# Recognition of a BlaI/MecI/CopY family regulator by a nanobody

The target, a BlaI/MecI/CopY family transcriptional regulator from Gammaproteobacteria (possibly a single domain of it): MQLTNPELEILKLLWKEQPLTAKEIHTQLSGTVNWSYSSTRKTLERMGEKKLVSISLQENKNIYATKVSKVATLAKFAQDFAKRVLEIDGPIPAAMFTGSQILEKEEVEELEQLLNNAKRKKQSQ

The starting nanobody: EVQLVESGGGLVQTGDSLRLSCAASGSPISRYTLAWFRQAPGKQRELVARVSKSGKTYYADFAKVRFTISRDTAKQTVYLQMSSLRPEDTAVYYCAVYGQSGAYWGQGTQVTVSS

Predicted structure:
């Protein structure tokens, strides 16, 4: 199941600070994507159907939180990009993650281990 | 990932105070938003309070004056201090963590407030 770019942007907001209302999400997105509020709500509804976010009620308003792991989701993106776009079949270099604004050092280490452990298990067979 | 165990519930009288505790194990709680929810018989589960990773708090309207959420990241524990308890506060109280893969819930602790 693939994420669209808007879906990923919403997840990046929620991984940083969650839960959020649709209005809070829309306000933070307006600097990144050029959408109507209606588009933001429709995207969030679809993300709920895809099990990407959970939806709860907070005093008459829906609030949204993630249902997918940040590190695992980003690892899948990195693996797909490296393999399909860059045609890399070896280990993904650590420099790929340098300067990230969304990953903490512990998360970068975890991400690298996920990517490298998958390659080592495959090679040792 | 994160396991949660609530404690501190019980039977109390109107006007009493009660402190709920939620012990966490697994991942450090400083990485997550922490919350208390409650569910009365026959009603839907509702948010009581939450505290974000940065320490910002939110309270439901019924809780804003009477309840306080706090955390002790060194002890891996989140608290709900309840004061001026009323019979309508009778519910099972659940501790929750907004994890990266979804929410983790405790088993709940019963609070019963007699009139």
């Amino acid at each position: 199941m693939q994420l669209t770019n808007p879906e990923l942007e919403i997840l990046k907001l929620l991984w940083k600070e969650q839960p959020l209302t649709a209005k809070e999400i829309h306000t933070q997105l307006s600097g990144t994507v050029n959408w109507s509020y209606s588009s933001t709500r429709k995207t969030l509804e679809r993300m709920g159907e895809k099990k990407l976010v959970s939806i709860s009620l907070q005093e008459n308003k829906n609030i949204y939180a993630t249902k997918v792991s940040k590190v695992a989701t980003l690892a899948k993106f990195a693996q797909d990009f490296a393999k399909r776009v860059l045609e890399i079949d070896g280990p993904i270099p650590a420099a790929m993650f340098t300067g990230s604004q969304i990953l903490e050092k512990e998360e970068v280490e975890e991400l690298e281990q996920l990517l490298n452990n998958a390659k080592r298990k495959k090679q040792s067979q | 990932e994160v396991q949660l165990v609530e404690s501190g519930g019980g039977l109390v009288q109107t006007g009493d105070s009660l402190r709920l505790s939620c012990a966490a194990s697994g991942s450090p709680i400083s990485r997550y938003t922490l919350a208390w929810f409650r569910q009365a018989p026959g009603k839907q589960r509702e948010l009581v309070a939450r505290v974000s990773k940065s320490g910002k708090t939110y309270y439901a309207d019924f809780a804003k004056v009477r309840f306080t959420i706090s955390r002790d990241t060194a002890k891996q524990t989140v608290y709900l201090q309840m004061s001026s308890l009323r019979p309508e506060d009778t519910a099972v109280y659940y501790c929750a963590v907004y994890g990266q893969s979804g929410a983790y819930w405790g088993q709940g602790t019963q609070v019963t407030v007699s009139s």

The site combines the target's Trp15–Pro19 stretch, a strand-and-loop surface running from Ser56 to Ser69, and helical residues including Lys70, Glu107 and Glu110. Numbering is sequential along each chain, with no antibody scheme applied.

Each candidate is compared with the parent sequence, meaning the best design up to that point. All structures and binding effects are computed, not measured, and may be mistaken.

## Candidate 1: S30T

The binder's Ser30, in CDR1, has no lasting contact with the target. Swapping it for threonine leaves the modelled interaction essentially unchanged, and the parent sequence stays. Thr30 also makes no steady contact, so its added methyl group probably has nothing to act on.

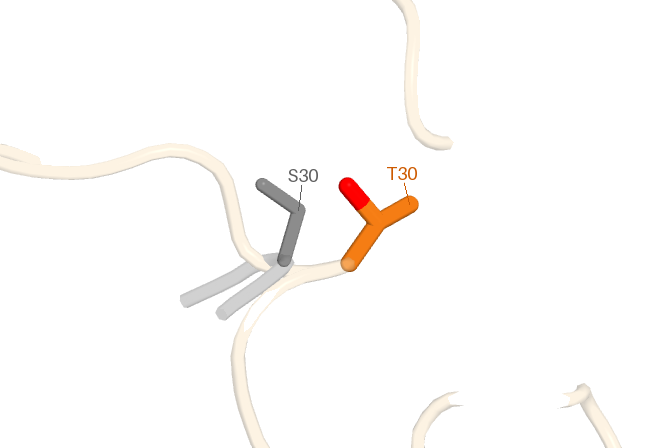
S30T is shown with no target residue near enough to draw; close-ups use gray for the old side chain, orange for the new and blue for the target. The close-ups each come from a single predicted structure, whose polar contacts are dashed; the description keeps to bonds found in a majority of the models.

## Candidate 2: R50D

Arg50, in the binder's CDR2, lies against the target's Pro19 and hydrogen-bonds to its Gln58. Aspartate here is expected to hurt, and the swap is dropped.

The candidate has no reliably predicted binding position. Arginine offers a long stem for packing and a tip that donates hydrogen bonds. Aspartate probably lacks the reach for either role, and it brings negative charge to a site rich in glutamate.

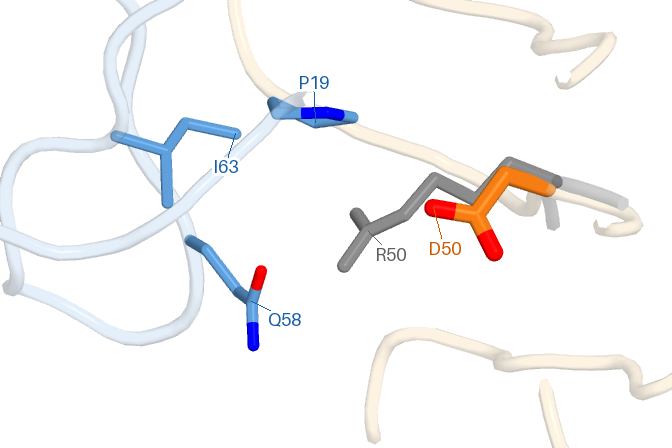
R50D is shown with the target's Pro19, Gln58 and Ile63.

## Candidate 3: G102S

The binder's Gly102, in CDR3, only grazes the target's Thr66 and Lys67. With serine in its place, the modelled interaction gets weaker, so the parent sequence is kept.

The complex no longer settles into a convincing arrangement. Glycine can adopt backbone angles that other residues resist, and the loop may depend on that freedom.

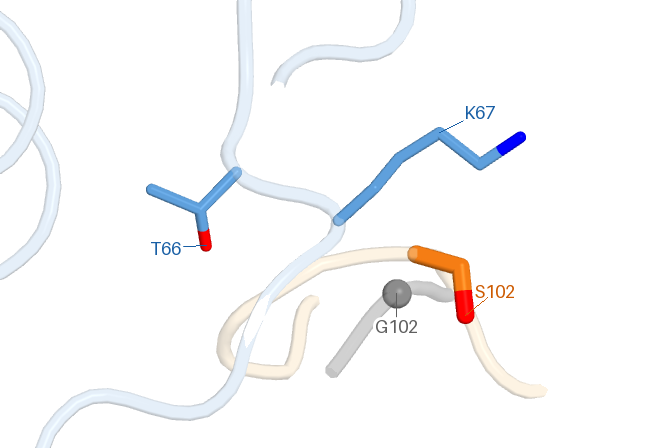
G102S is overlaid on the parent's pose, beside the target's Thr66 and Lys67.

## Candidate 4: R31K/Y98D/S101Y

In the binder's CDR1, Arg31 brushes the target's Glu106. In CDR3, Tyr98 rests on the target's Gln18, Pro19 and Ala65, while Ser101 skims its Thr66–Ser69 segment. Together these swaps are expected to hurt badly, and none is retained.

No dependable pose emerges. Trading a well-packed aromatic ring for a short carboxylate makes Y98D a natural suspect, but the effects of the three swaps cannot be separated.

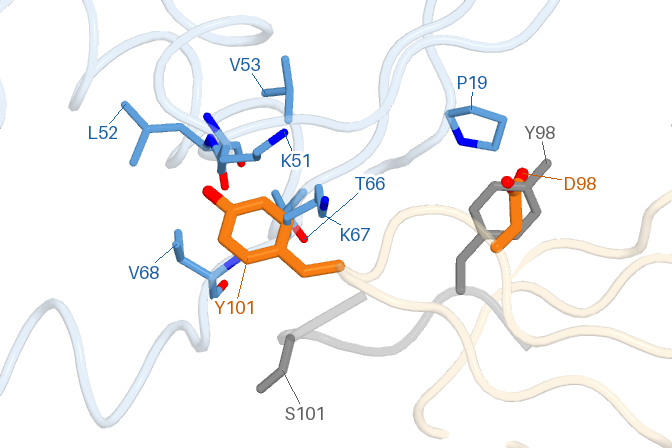
Y98D and S101Y are overlaid on the parent's pose, near target residues including Pro19, Thr66, Lys67 and Val68.

## Candidate 5: S52G/G99E/G102R

The binder residues replaced here make only glancing contacts: Ser52 in CDR2 with the target's Glu17, Gly99 with its Gln18 and Thr66, and Gly102 with its Thr66 and Lys67. The modelled interaction gets weaker, and the parent sequence stands.

Where this candidate would sit is uncertain. Long, charged side chains in place of two glycines could reshape CDR3, though the loss of Ser52 may also contribute.

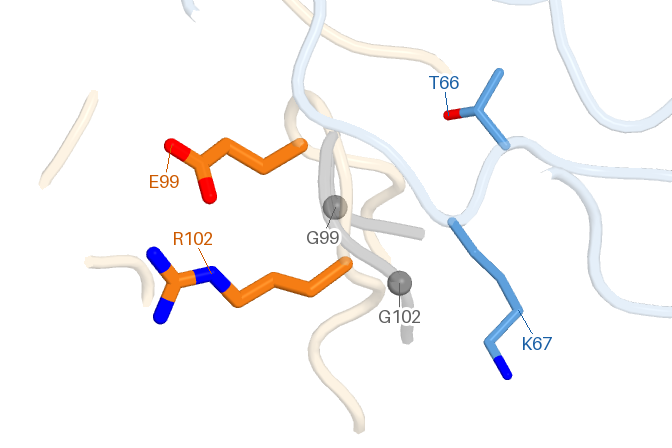
G99E and G102R are shown with the target's Thr66 and Lys67.

## Candidate 6: G102A

This swap adds just a methyl group to the binder's Gly102, at the fringe of the target's Thr66 and Lys67. It is expected to hurt and is not carried forward.

As with serine, no trustworthy pose is found. Since even alanine is disfavored, the hydroxyl of serine is unlikely to be the problem. The loop seems to prefer having no side chain here.

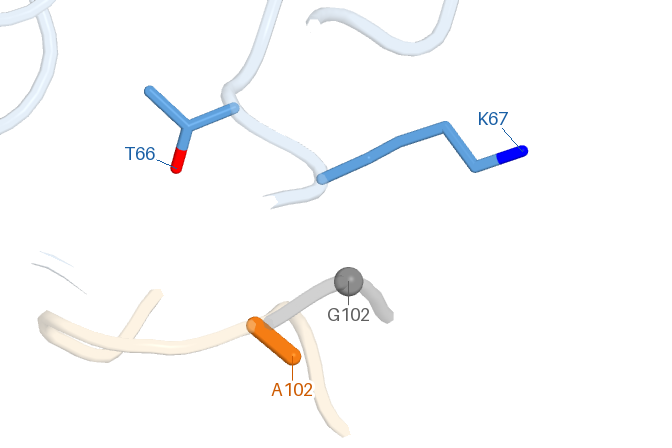
G102A is shown with the target's Thr66 and Lys67.

## Candidate 7: S52K

The binder's Ser52 is only just in touch with the target's Glu17. With lysine there, the modelled interaction gets stronger, and this candidate becomes the parent sequence.

Lys52 lies along the target's Glu17 and forms a salt bridge with it, plausibly contributing to the gain. Elsewhere, the binder's Gln100 stops packing against the target's Lys70, a reminder that a swap in one loop can shift contacts in another.

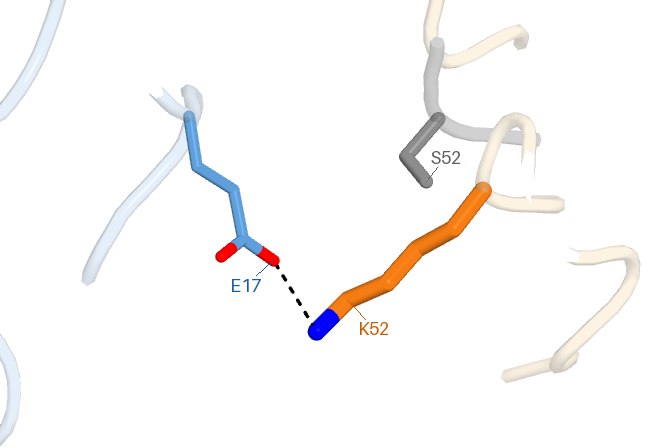
S52K is shown with the target's Glu17.

## Candidate 8: G99T/Q100T/S101R

In the current parent, the backbone of the binder's Gly99 hydrogen-bonds to the target's Gln18. Next along CDR3, Gln100 lightly touches the target's Trp15, Lys70, Glu107 and Glu110, and Ser101 rests against its Ser69. The triple swap is expected to help, and all three changes join the parent sequence.

Thr99 preserves the backbone bond to the target's Gln18. Thr100 nestles against the target's Trp15 and Lys70 and makes a main-chain hydrogen bond with the latter, while Arg101 forms a salt bridge with its Glu110. Closer packing and complementary charge could both matter, but no single swap can take the credit.

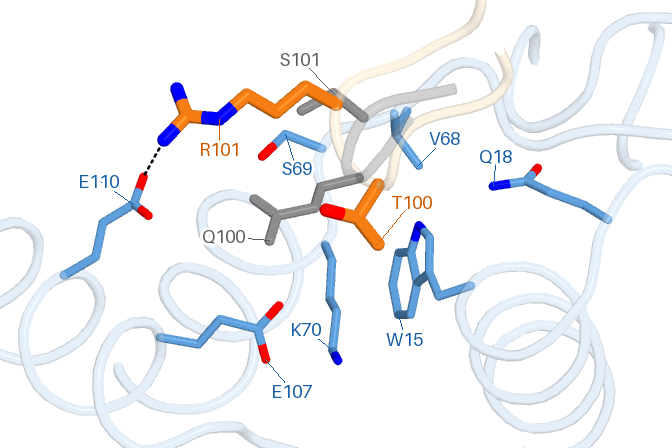
Q100T and S101R are shown with target residues including Trp15, Lys70, Glu107 and Glu110.

## Candidate 9: K52N

The binder's Lys52 holds a salt bridge to the target's Glu17. On replacing it with asparagine, the modelled interaction gets stronger, and Asn52 is carried forward.

The salt bridge is gone, and Asn52 has only marginal contact with that glutamate, so the contacts do not explain the gain. An exposed ion pair may repay little of the cost of ordering and desolvating a lysine. In any case, position 52 does not appear to need a positive charge.

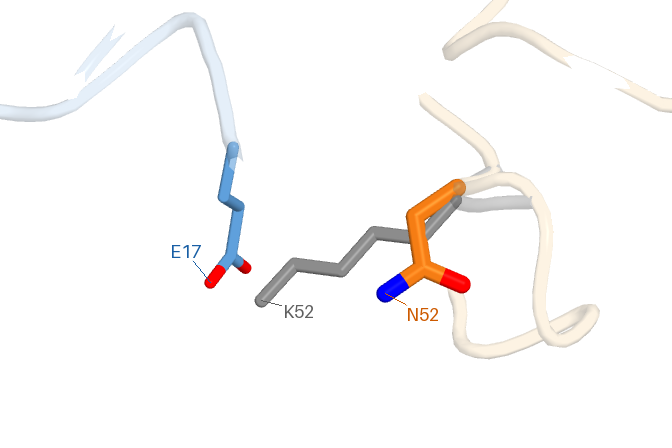
K52N is shown with the target's Glu17.

## Candidate 10: T100I

Thr100 of the binder sits against the target's Trp15 and Lys70, with a main-chain hydrogen bond to Lys70. Isoleucine is expected to hurt, so threonine stays.

Ile100 keeps the main-chain bond and packs against the target's Lys70 and Glu107, but no longer against its Trp15. The larger side chain may fit less snugly, and it places a nonpolar group beside a carboxylate.

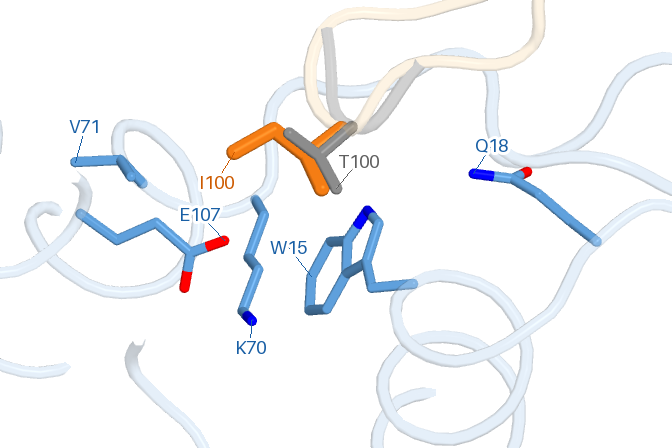
T100I is shown with target residues including Trp15, Lys70 and Glu107.

## Candidate 11: R31K/Y98F/R101Y

The binder's Arg31 now has no steady partner. Its Tyr98 covers the target's Gln18, Pro19 and Ala65, and its Arg101 pairs with the target's Glu110. The modelled interaction gets weaker with these swaps, and the parent sequence is retained.

Lys31 grazes the target's Glu104, Phe98 keeps the tyrosine's packing partners, and Tyr101 packs against and hydrogen-bonds to the target's Glu110. The binder also gains a salt bridge from Arg50 to the target's Glu24 and a hydrogen bond from Asn52 to its Glu17. Losing the charge at 101 or the hydroxyl at 98 may outweigh those gains.

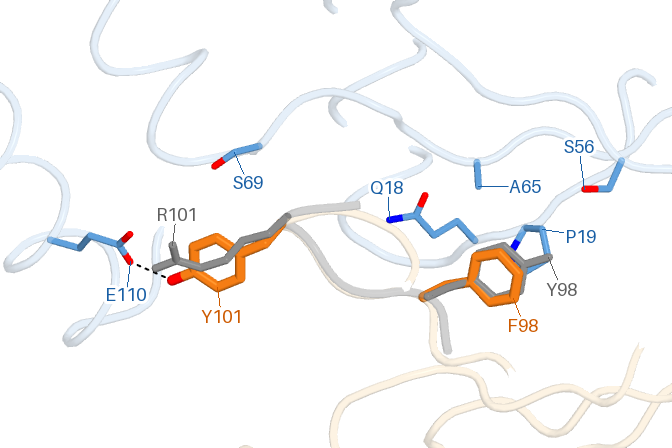
Y98F and R101Y are shown with target residues including Gln18, Pro19, Ala65 and Glu110.

## Candidate 12: Y98W

This swap enlarges the binder's ring over the target's Gln18, Pro19 and Ala65. The modelled interaction gets much weaker, and Tyr98 remains.

Trp98 touches the same residues, but its surroundings change. The binder's Arg50 leaves the target's Pro19 and pairs with Glu24, its Asn52 bonds to the target's Glu17, and its Tyr58 loses a hydrogen bond to the target's Glu59. The bulkier indole may push CDR2 out of its preferred fit.

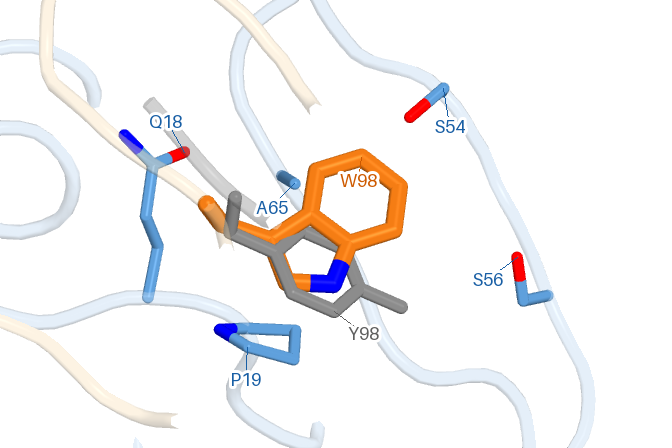
Y98W is shown with target residues including Gln18, Pro19 and Ala65.

## Candidate 13: T33S/T100Y/G102Q

Thr33, in the binder's CDR1, hydrogen-bonds to the backbone of the target's Gln18 and leans on its Pro19. In CDR3, Thr100 meets the target's Trp15 and Lys70, and Gly102 skims its Thr66. This combination is expected to hurt substantially and is discarded.

Ser33 keeps the hydrogen bond but loses the proline contact. Tyr100 holds the main-chain bond to the target's Lys70 and reaches its Val71, Glu107 and Glu110, but gives up Trp15. Gln102 finds no steady partner.

In CDR2, Arg50 and Asn52 gain contacts with the target's Glu24 and Glu17, while hydrogen bonds from Arg50 to the target's Gln58 and from Tyr58 to its Glu59 disappear. The fit seems broadly disturbed, and any of the swaps could contribute.

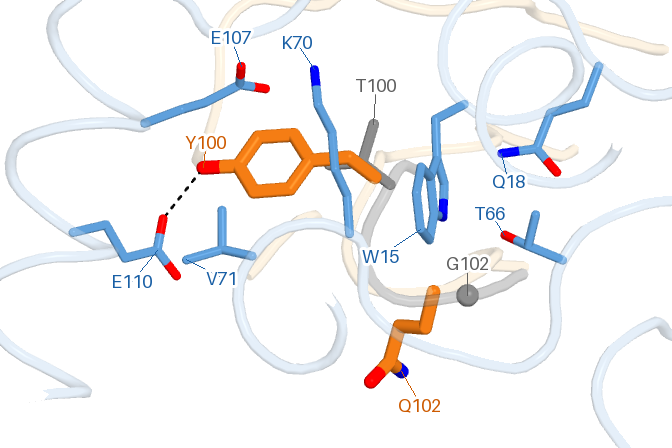
T100Y and G102Q are shown with target residues including Trp15, Thr66, Lys70, Glu107 and Glu110.

## Candidate 14: Y98F

Here the sole change is removal of the hydroxyl from the binder's Tyr98, whose ring lies on the target's Gln18, Pro19 and Ala65. The swap is expected to hurt, and the parent sequence is unchanged.

Phe98 has the same packing partners. As with tryptophan, the binder's Arg50 and Asn52 engage the target's Glu24 and Glu17, while its Tyr58 loses the bond to the target's Glu59. The hydroxyl has no identified hydrogen bond to the target, so it may help indirectly by positioning the ring. Its loss could also account for part of the result in candidate 11.

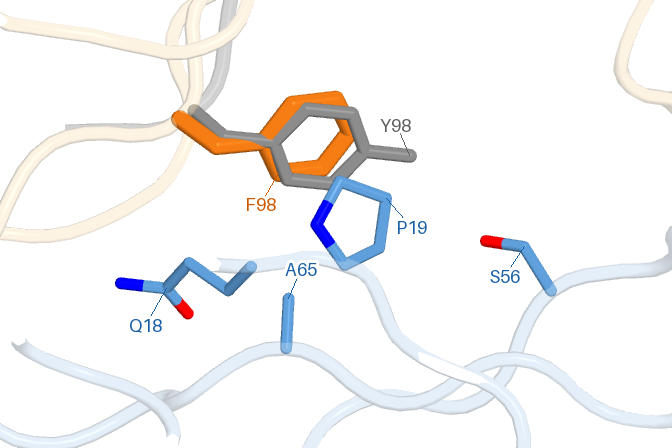
Y98F is shown with the target's Gln18, Pro19, Ser56 and Ala65.

## Candidate 15: T99Q

The binder's Thr99 hydrogen-bonds through its backbone to the target's Gln18. With glutamine, the modelled interaction gets weaker, so threonine is kept.

Gln99 loses that bond and merely brushes the target's Gln18 and Thr66. Both glycine and threonine can support the bond, which suggests that a long side chain shifts the loop's backbone.

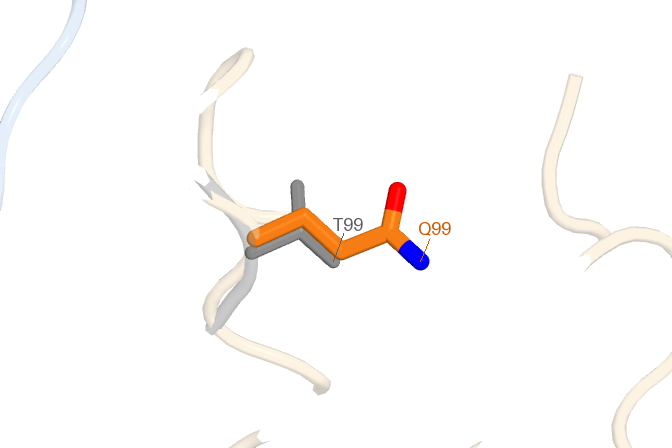
T99Q is shown with no target residue near enough to draw.

## Candidate 16: T57I

Thr57, in the binder's CDR2, has no persistent contact with the target. Isoleucine makes little difference to the modelled interaction and is not adopted. Ile57 likewise finds no steady partner, which probably explains the neutral result.

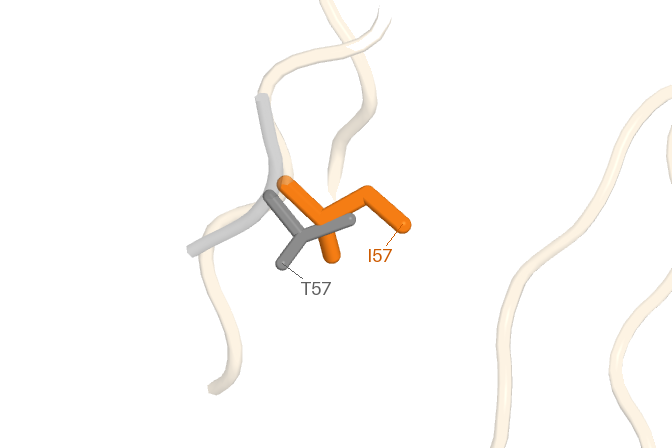
T57I is shown with no target residue close enough to appear.

## The resulting design

The best design overall is candidate 9: EVQLVESGGGLVQTGDSLRLSCAASGSPISRYTLAWFRQAPGKQRELVARVNKSGKTYYADFAKVRFTISRDTAKQTVYLQMSSLRPEDTAVYYCAVYTTRGAYWGQGTQVTVSS

It differs from the start by S52N/G99T/Q100T/S101R. Its modelled interaction is far stronger than the starting nanobody's, and its interface is predicted with confidence.

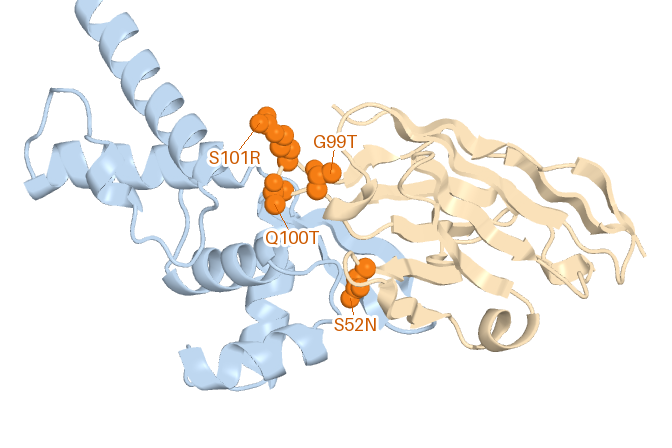
The whole final complex is shown with the target in pale blue, the binder in pale orange and the changed side chains as orange spheres.

## What this target wants from a binder

Around the target's Gln18 and Pro19, the predictions favor a close fit by the binder's Thr33, Arg50 and Tyr98. Position 98 prefers tyrosine even to other aromatics, and position 50 appears to need a long hydrogen-bond donor that reaches the target's Gln58.

In CDR3, they favor compact threonines at 99 and 100, whose backbones bond to the target's Gln18 and Lys70, with Thr100 also against its Trp15. Arginine at 101 complements the target's Glu110, though its separate contribution is untested. Glycine is preferred at 102.

The binder's Tyr58 and framework residues Phe37, Gln44, Leu47, Ala60 and Asp61 complete the modelled interface along the target's Ser56–Glu59 stretch and Ile63, but none is varied here. Asparagine is favored over lysine at binder position 52, while positions 30 and 57 seem indifferent to the swaps tried.

The predictions argue against aspartate at 50, longer side chains at 99 or 100, and any side chain at 102. They also caution against judging a swap by a new salt bridge alone, since several weaker candidates gain one while losing established contacts.